# A minibinder on the surface of shikimate kinase

The surface covered by this binder, on shikimate kinase from Sulfurihydrogenibium sp., spanned several helices and the edge of a neighbouring sheet. Arginines and lysines lined much of it, while leucines and a valine formed a hydrophobic patch at one side. The binder was a three-helix protein of 69 residues. All structures and outcomes described here came from prediction, and none was measured.

Target sequence: MKNIYLVGFMGSGKSTVGKILAEKLNMKFVDIDKLIEEKEGMKIKDIFEQKGESYFRELERKQIEAIVNQEGLVVSTGGGLGANLNNMNLMKKNGDVVWLDVSLNTVLDRLKNDQDRPLLKQPIEKIKQLFEERKNVYRLANIRINADKKTPSQIVEEILTKIKRR

Starting binder: SKADEIRALMKKQAVKAAAYEKRIEASGGDDDAAIDKFNDAAMPVMQVTKDSPKFKKEFFRLLDEYIAQ

Structure prediction before any mutation:
Amino acid sequence: MKNIYLVGFMGSGKSTVGKILAEKLNMKFVDIDKLIEEKEGMKIKDIFEQKGESYFRELERKQIEAIVNQEGLVVSTGGGLGANLNNMNLMKKNGDVVWLDVSLNTVLDRLKNDQDRPLLKQPIEKIKQLFEERKNVYRLANIRINADKKTPSQIVEEILTKIKRR
Amino acid sequence: SKADEIRALMKKQAVKAAAYEKRIEASGGDDDAAIDKFNDAAMPVMQVTKDSPKFKKEFFRLLDEYIAQ
């Protein structure tokens, strides 16, 4: 079974959807952000603060390069990983990439009290710019799911339907 | 020049990709055939610009411009 990668902006529900999808497909679930935290012994926010964004993006690159050599995984990616063009191309060569497309308003509502996401501490205009920039890469996904106002189970059923048609 | 060829390809493919993106948006994301066609239009550009962040950024700028038209 080839890999299934979930991409999308922060707050799009990738881990929740990914866990349910993996269970329904009898596949293993992997959360790349959690793998990085386990290997570094640090939270993502602390990696950014203490080692910088470039260091974190290199950790992401190493993890995705290792994962694309495996099969049978449902992979939840961080918002930046799936917005990197080289990572997108690697994932598309080895599996189906599914974009969980949520509006910025939905993201902001879901994450309004989240203190652990450095990119959300910026002025709103910079967050909008980041959202639009990342969308350009997410558009390259094989499968797009409009995830606004849908339950994780509804989203999983739509993913299953579109994967079967491929 | 090779750069002129790449820019011509980017412009040609951005027009195509933008047209499919508009179809995808009009369908609320449900037009899977248009999603496939969007990728078919974008992938030649991704191939020839794989080592050039500047050309990739220029392509996305053109794409956004044409989607907005």

In the starting model, binder helix 1 presented Glu21, Ile24 and Glu25 to the target's Arg139 and Arg144. Helix 2 ran from the target's basic C-terminal end, past Lys92, to Leu85 and Leu140. Helix 3 lay over target Leu85, Asn136 and Val137 and also reached Arg139. Each new design was made from, and compared with, the best one so far, called the current lead.

## The basic surface and its hydrophobic neighbour

The first design carried D32W and came out far behind the starting binder in the prediction. Near the beginning of helix 2, Asp32 had rested against target Lys162 and formed salt bridges with it and Arg165. Tryptophan only grazed Arg165. Binder Asp30 picked up a salt bridge to Lys162, but this apparently could not compensate for replacing a well-placed carboxylate with a bulky, neutral ring.

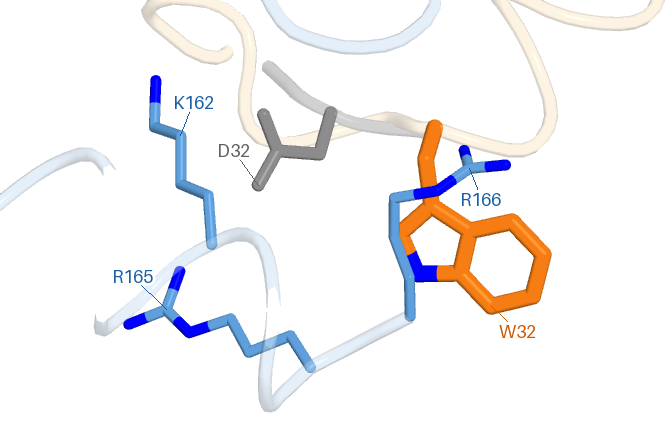
D32W beside target Lys162, Arg165 and Arg166, with the old side chain in gray, the new one in orange and target residues in blue. These views use one predicted model apiece and draw its polar contacts as dashes; the discussion ignores those that don't recur across predictions.

E21Y/G28T, in helix 1 and the following loop, also finished far behind. Binder Glu21 had paired with target Arg139 and Arg144, while Gly28 had lightly brushed target Asn146. The mutant could not be placed on the target with confidence, so its contacts were unknown. Losing the charge or restricting a flexible loop could each have contributed.

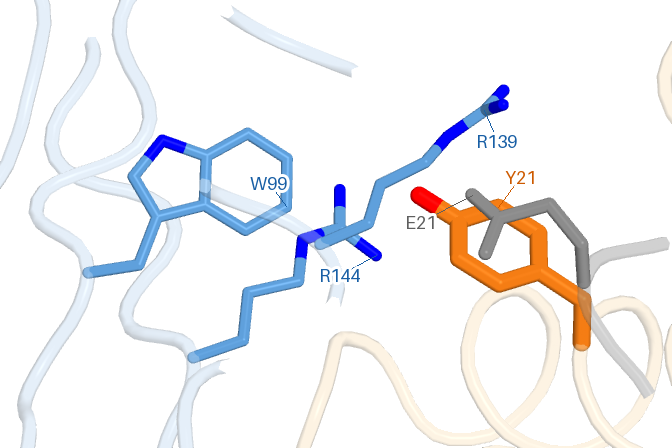
The E21Y mutation with target Trp99, Arg139 and Arg144.

With K56Q, in helix 3, the design came out far ahead in the prediction and became the current lead. Both lysine and glutamine lay against target Leu85, so the contacts did not explain the gain. One possibility was that removing a positive charge eased the approach to a basic target, while glutamine's methylene groups preserved the packing.

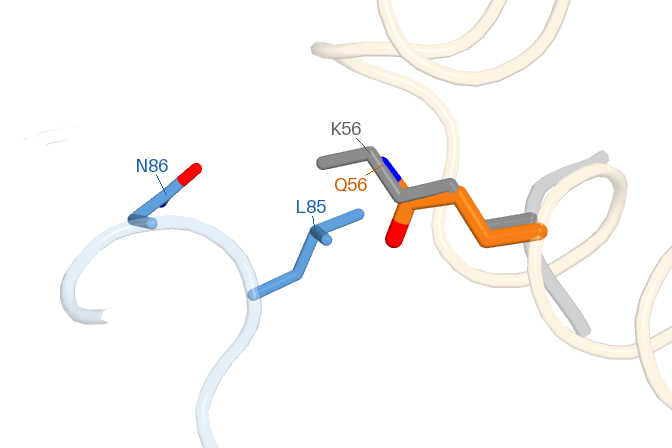
K56Q next to target Leu85 and Asn86.

Shortening an acid in helix 1 through E21D put the design behind the current lead. Aspartate kept the salt bridges to target Arg139 and Arg144, but binder Glu25 now sat near target Asp101, and binder Asp30 near target Glu158. Reaching the same arginines with a shorter side chain may have drawn these like charges together.

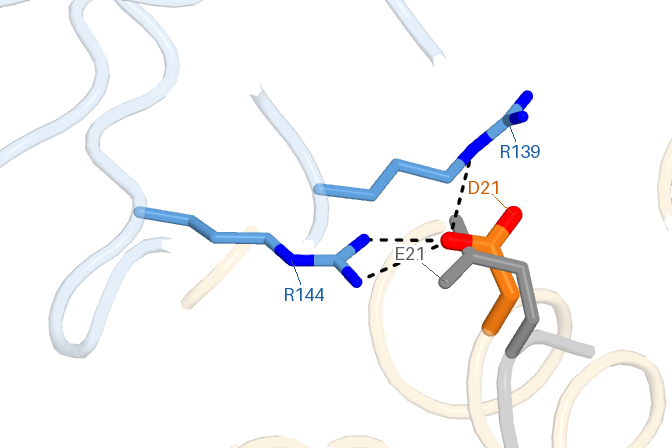
E21D with target Arg139 and Arg144.

## The middle of helix 2 and the flanking loops

N39G came out behind in the prediction. Midway along helix 2, Asn39 had hydrogen-bonded to target Lys92 and leaned on Leu140, whereas glycine made no lasting contact. Binder Asp32 also lost its hold on target Lys162. The missing hydrogen bond was a plausible cause, as was glycine's tendency to loosen a helix.

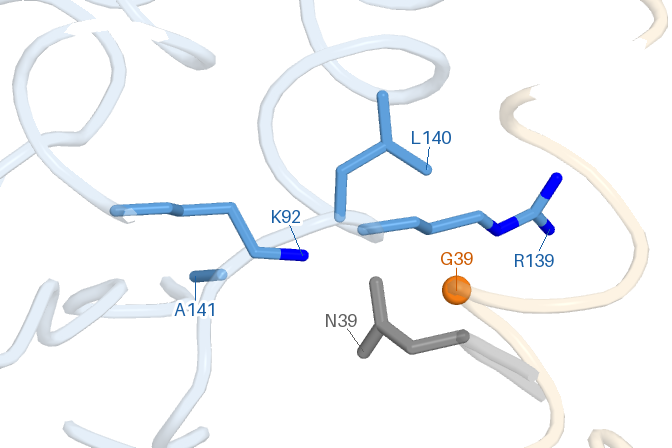
N39G opposite target Lys92, Arg139, Leu140 and Ala141.

The prediction placed K50R about level with the current lead, and the mutation was not kept. In the loop between helices 2 and 3, lysine and arginine alike only skimmed target Asn86. Exchanging one positive side chain for another at the rim seemed to matter little, even though binder Asp30 moved close to target Glu158.

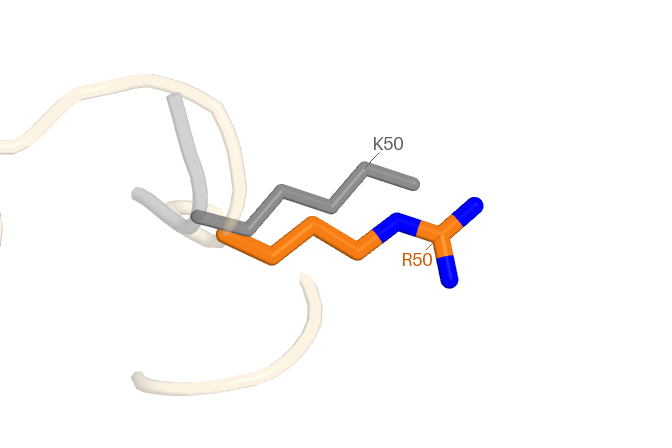
K50R, with no target residue near enough to be drawn.

G29N, in the loop between helices 1 and 2, came out ahead and joined K56Q in the current lead. Glycine had offered only a backbone hydrogen bond to target Lys162. Asparagine retained it, added a hydrogen bond to target Asp101 and settled against Arg144. The gain probably came from a small polar side chain reaching new partners without disturbing the backbone's existing bond.

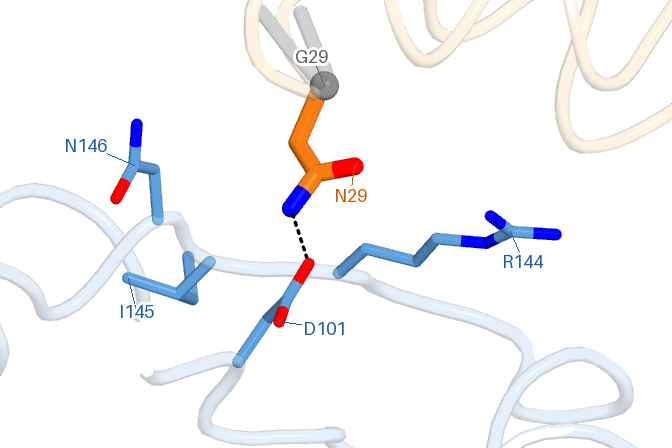
G29N among target Asp101, Arg144, Ile145 and Asn146.

## Packing around target Leu85 and Arg144

Placing an aromatic ring in helix 3 with Q56F left the design behind in the prediction. Phenylalanine touched target Val137 as well as Leu85, the residue glutamine had contacted, so lost packing was not the explanation. The position may have been exposed enough to suit a neutral polar group better. More hydrophobic contact did not by itself improve predicted binding.

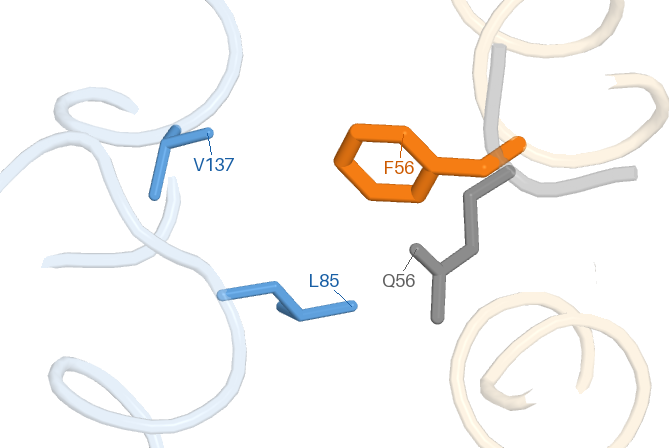
Q56F against target Leu85 and Val137.

The I35M design also trailed the current lead. Methionine lay against target Arg144 just as isoleucine had, although binder Asn39, a turn further along helix 2, slipped off target Leu140. These contacts offered no clear cause. A compact, branched isoleucine may have fitted the arginine's stem better than a longer chain with more flexibility to lose.

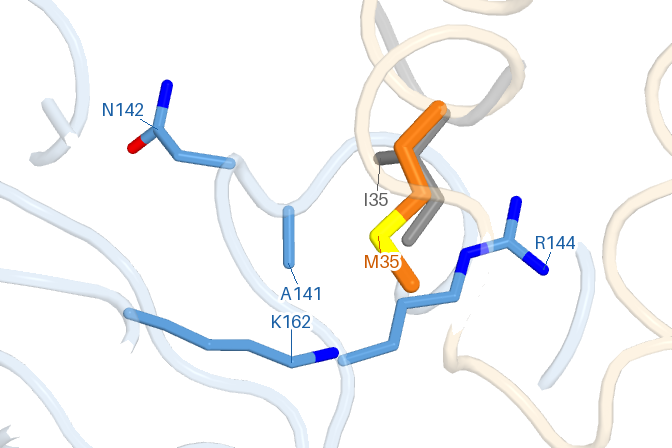
I35M near target Ala141, Asn142, Arg144 and Lys162.

N29V/F38W came out far behind in the prediction. In the loop, Val29 spread over target Arg144, Ile145 and Asn146 but could not make asparagine's hydrogen bond to Asp101. In helix 2, Trp38 added target Leu140 to the Arg139 contact that phenylalanine had made. Meanwhile, binder Ile24 left target Arg144, and binder Glu25 lost its salt bridge to Arg139. The new packing seemed to come at the expense of helix 1, though neither mutation could be blamed alone.

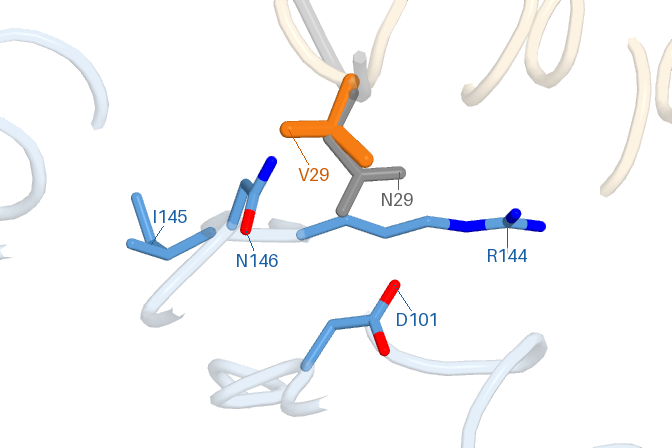
The N29V mutation with target Asp101, Arg144, Ile145 and Asn146.

When helix 2 received I35R, the design fell far behind. Isoleucine's packing against target Arg144 gave way to glancing contacts with Arg139 and the stretch from Ala141 to Arg144. Despite some new contacts elsewhere, binder Glu21 lost its salt bridges to both target arginines. A long, positive side chain beside those arginines probably disrupted the surrounding charge pairing.

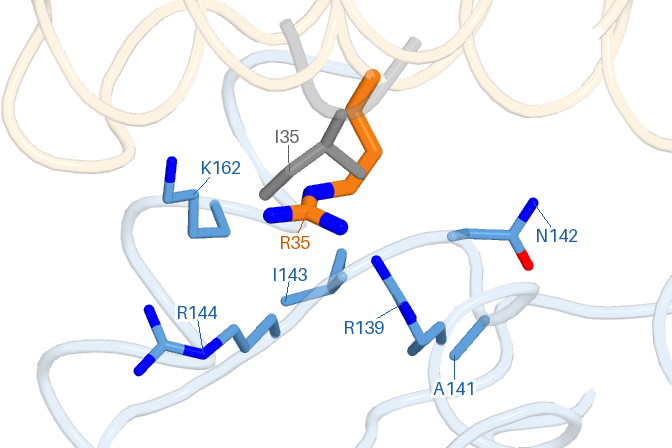
I35R with target Arg139, Ala141, Asn142, Ile143, Arg144 and Lys162.

The prediction put I24Q/M46K far behind the current lead as well. Ile24 in helix 1 had rested on target Arg144, and Met46 in helix 2 had covered target Leu85 and Leu140. No reliable arrangement of the mutant complex emerged. Both mutations made a hydrophobic contact polar, and burying lysine against leucines would be expected to be costly, but their effects could not be separated.

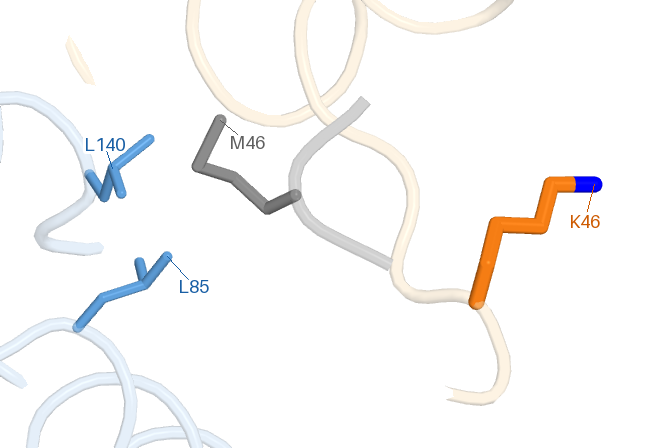
M46K beside target Leu85 and Leu140, with the variant laid onto the earlier design's pose.

## Charged contacts around target Arg139 and Arg165

E21Q/D32L came out behind in the prediction. Binder Gln21 still touched target Arg139 and hydrogen-bonded to Arg144, and binder Leu32 lay along target Lys162 and Arg165, but the salt bridges from both positions were gone. So was the bridge from binder Glu25, along with some packing on the target's leucine patch. Neutral side chains apparently filled these spaces without fully replacing the acids, although each mutation's share remained unknown.

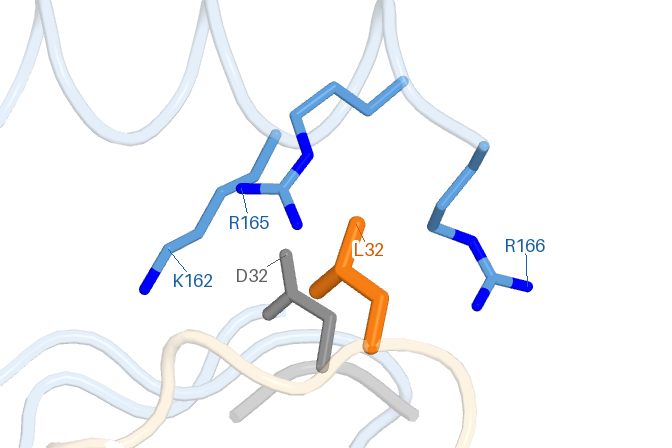
The D32L mutation with target Lys162, Arg165 and Arg166.

M43Q/D64N moved ahead in the prediction, and both mutations entered the current lead. In helix 2, Met43 had only brushed target Asn89, Lys92 and Leu140, and glutamine made no persistent contact. In helix 3, Asn64 kept aspartate's hydrogen bond to target Asn136 and replaced its salt bridge to Arg139 with a hydrogen bond. The contacts did not show why this helped, or which mutation mattered. Perhaps Arg139, already paired with binder Glu21 and Glu25, needed no further acid, or glutamine better suited an exposed site.

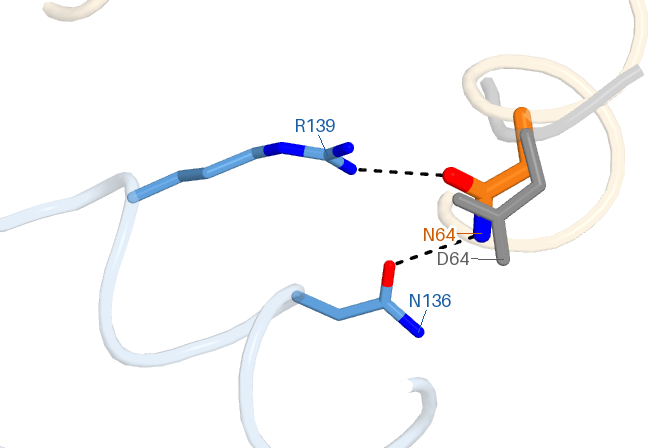
The D64N mutation facing target Asn136 and Arg139.

Reversing a charge in helix 1 with E21R sent the design far behind. Where glutamate had bridged target Arg139 and Arg144, arginine bonded to the backbone of Arg139 and brought its own positive charge close to that side chain. Binder Ile24 lost its packing, and binder Asn29 its hydrogen bonds to target Asp101 and Lys162. Repulsion likely shifted the binder, and contacts gained further along the chain did not make up for it.

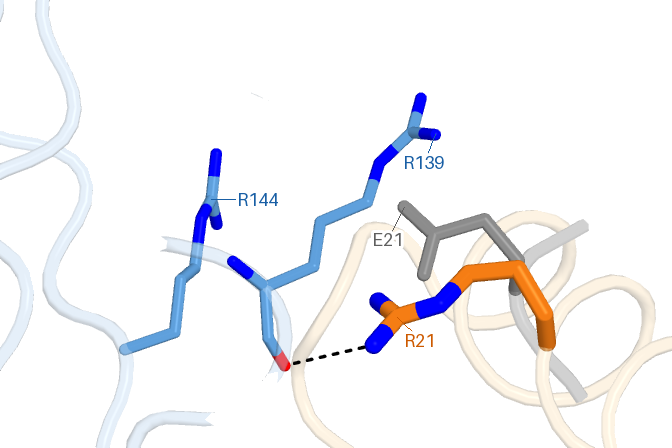
E21R beside target Arg139 and Arg144.

## Helix 1 and its surroundings

G28N finished about even with the current lead and was not carried forward. In the loop after helix 1, asparagine made only the same faint contact with target Asn146 that glycine had. Unlike at neighbouring position 29, the added amide found no partner, which probably explained why the same substitution fared differently here.

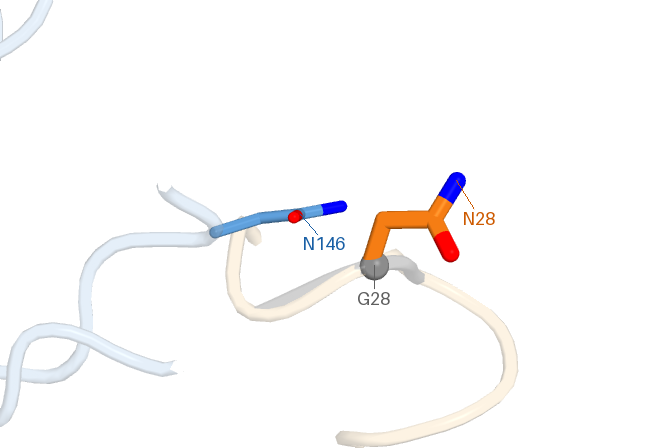
G28N near target Asn146.

Y20L likewise came out level in the prediction, so tyrosine stayed. Neither side chain at this helix 1 position engaged the target consistently. Binder Phe60 gained a contact with target Leu85, but without an evident benefit.

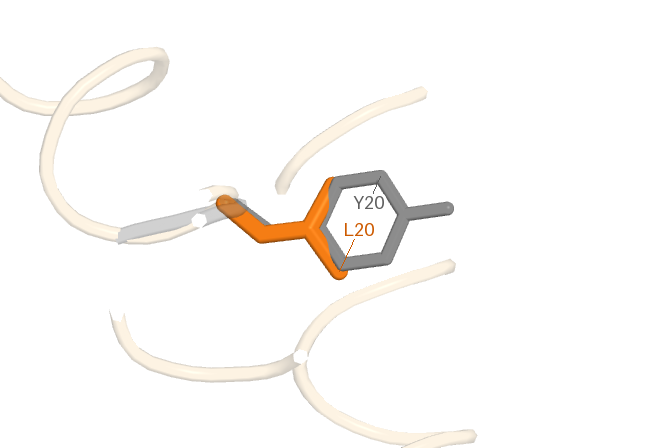
Y20L, with no target residue close enough to be shown.

The E21F/I67L design landed far behind the current lead. Binder Phe21 lay against target Trp99 and Arg139 but could not form glutamate's salt bridges, and binder Glu25 lost its own bridge to Arg139. Near the end of helix 3, leucine grazed Arg139 much as isoleucine had. The mutations were not tested separately, but the result fitted the pattern of other designs that had lost the acid at position 21.

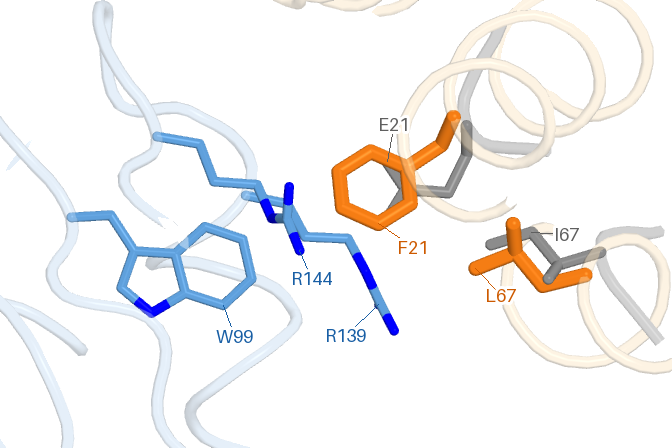
E21F/I67L with target Trp99, Arg139 and Arg144.

## The contact with target Lys92

With N39S, the prediction was roughly a tie, and the current lead was retained. Serine kept the hydrogen bond from helix 2 to target Lys92 but gave up asparagine's contacts with Leu140 and the Ala141 backbone. Binder Gly28 and Asn29 gained hydrogen bonds to target Asn146, which may have compensated. Set beside N39G, this suggested that reaching Lys92 was the more important job at this position.

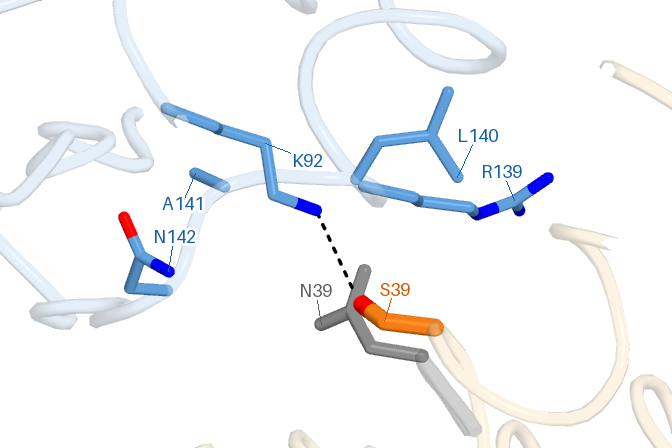
N39S with target Lys92, Arg139, Leu140, Ala141 and Asn142.

## The whole interface

The best design overall was G29N/M43Q/K56Q/D64N. It came out far ahead of the starting binder in the prediction, and its interface was modelled with confidence.

Final binder: SKADEIRALMKKQAVKAAAYEKRIEASGNDDDAAIDKFNDAAQPVMQVTKDSPKFQKEFFRLLNEYIAQ

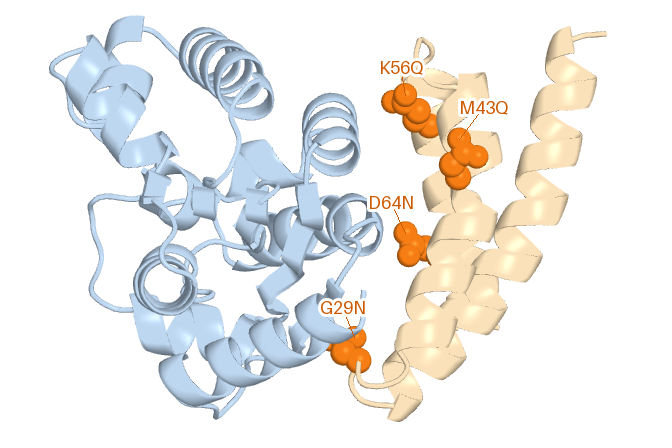
The final complex, with the target in pale blue, the binder in pale orange and the side chains that differ from the start as orange spheres.

The predictions favored acids placed precisely against the target's basic residues. Binder Glu21, spanning target Arg139 and Arg144, was the clearest case, since every design that replaced it fell behind, even with aspartate. Designs also fared better with binder Asp32 facing target Lys162 and Arg165. Binder Glu25 and Asp36 supplied further salt bridges but were never varied. Not every acid was needed, as the best design had a neutral amide at position 64.

Among these charges, the favored binder packed Ile24 and Ile35 against target Arg144, Phe38 against Arg139, and Met46 and Phe60 against the hydrophobic patch. Of these, only position 35 was changed alone, and there isoleucine beat both methionine and arginine. Neutral polar side chains suited other binder sites: asparagine at 29 to reach target Asp101, asparagine or serine at 39 for target Lys92, and glutamine at 56 beside target Leu85.

The changes to avoid, according to the predictions, were positive charges at binder positions 21, 35 and 56, glycine at 39, and hydrophobic bulk gained at the cost of an existing salt bridge or hydrogen bond.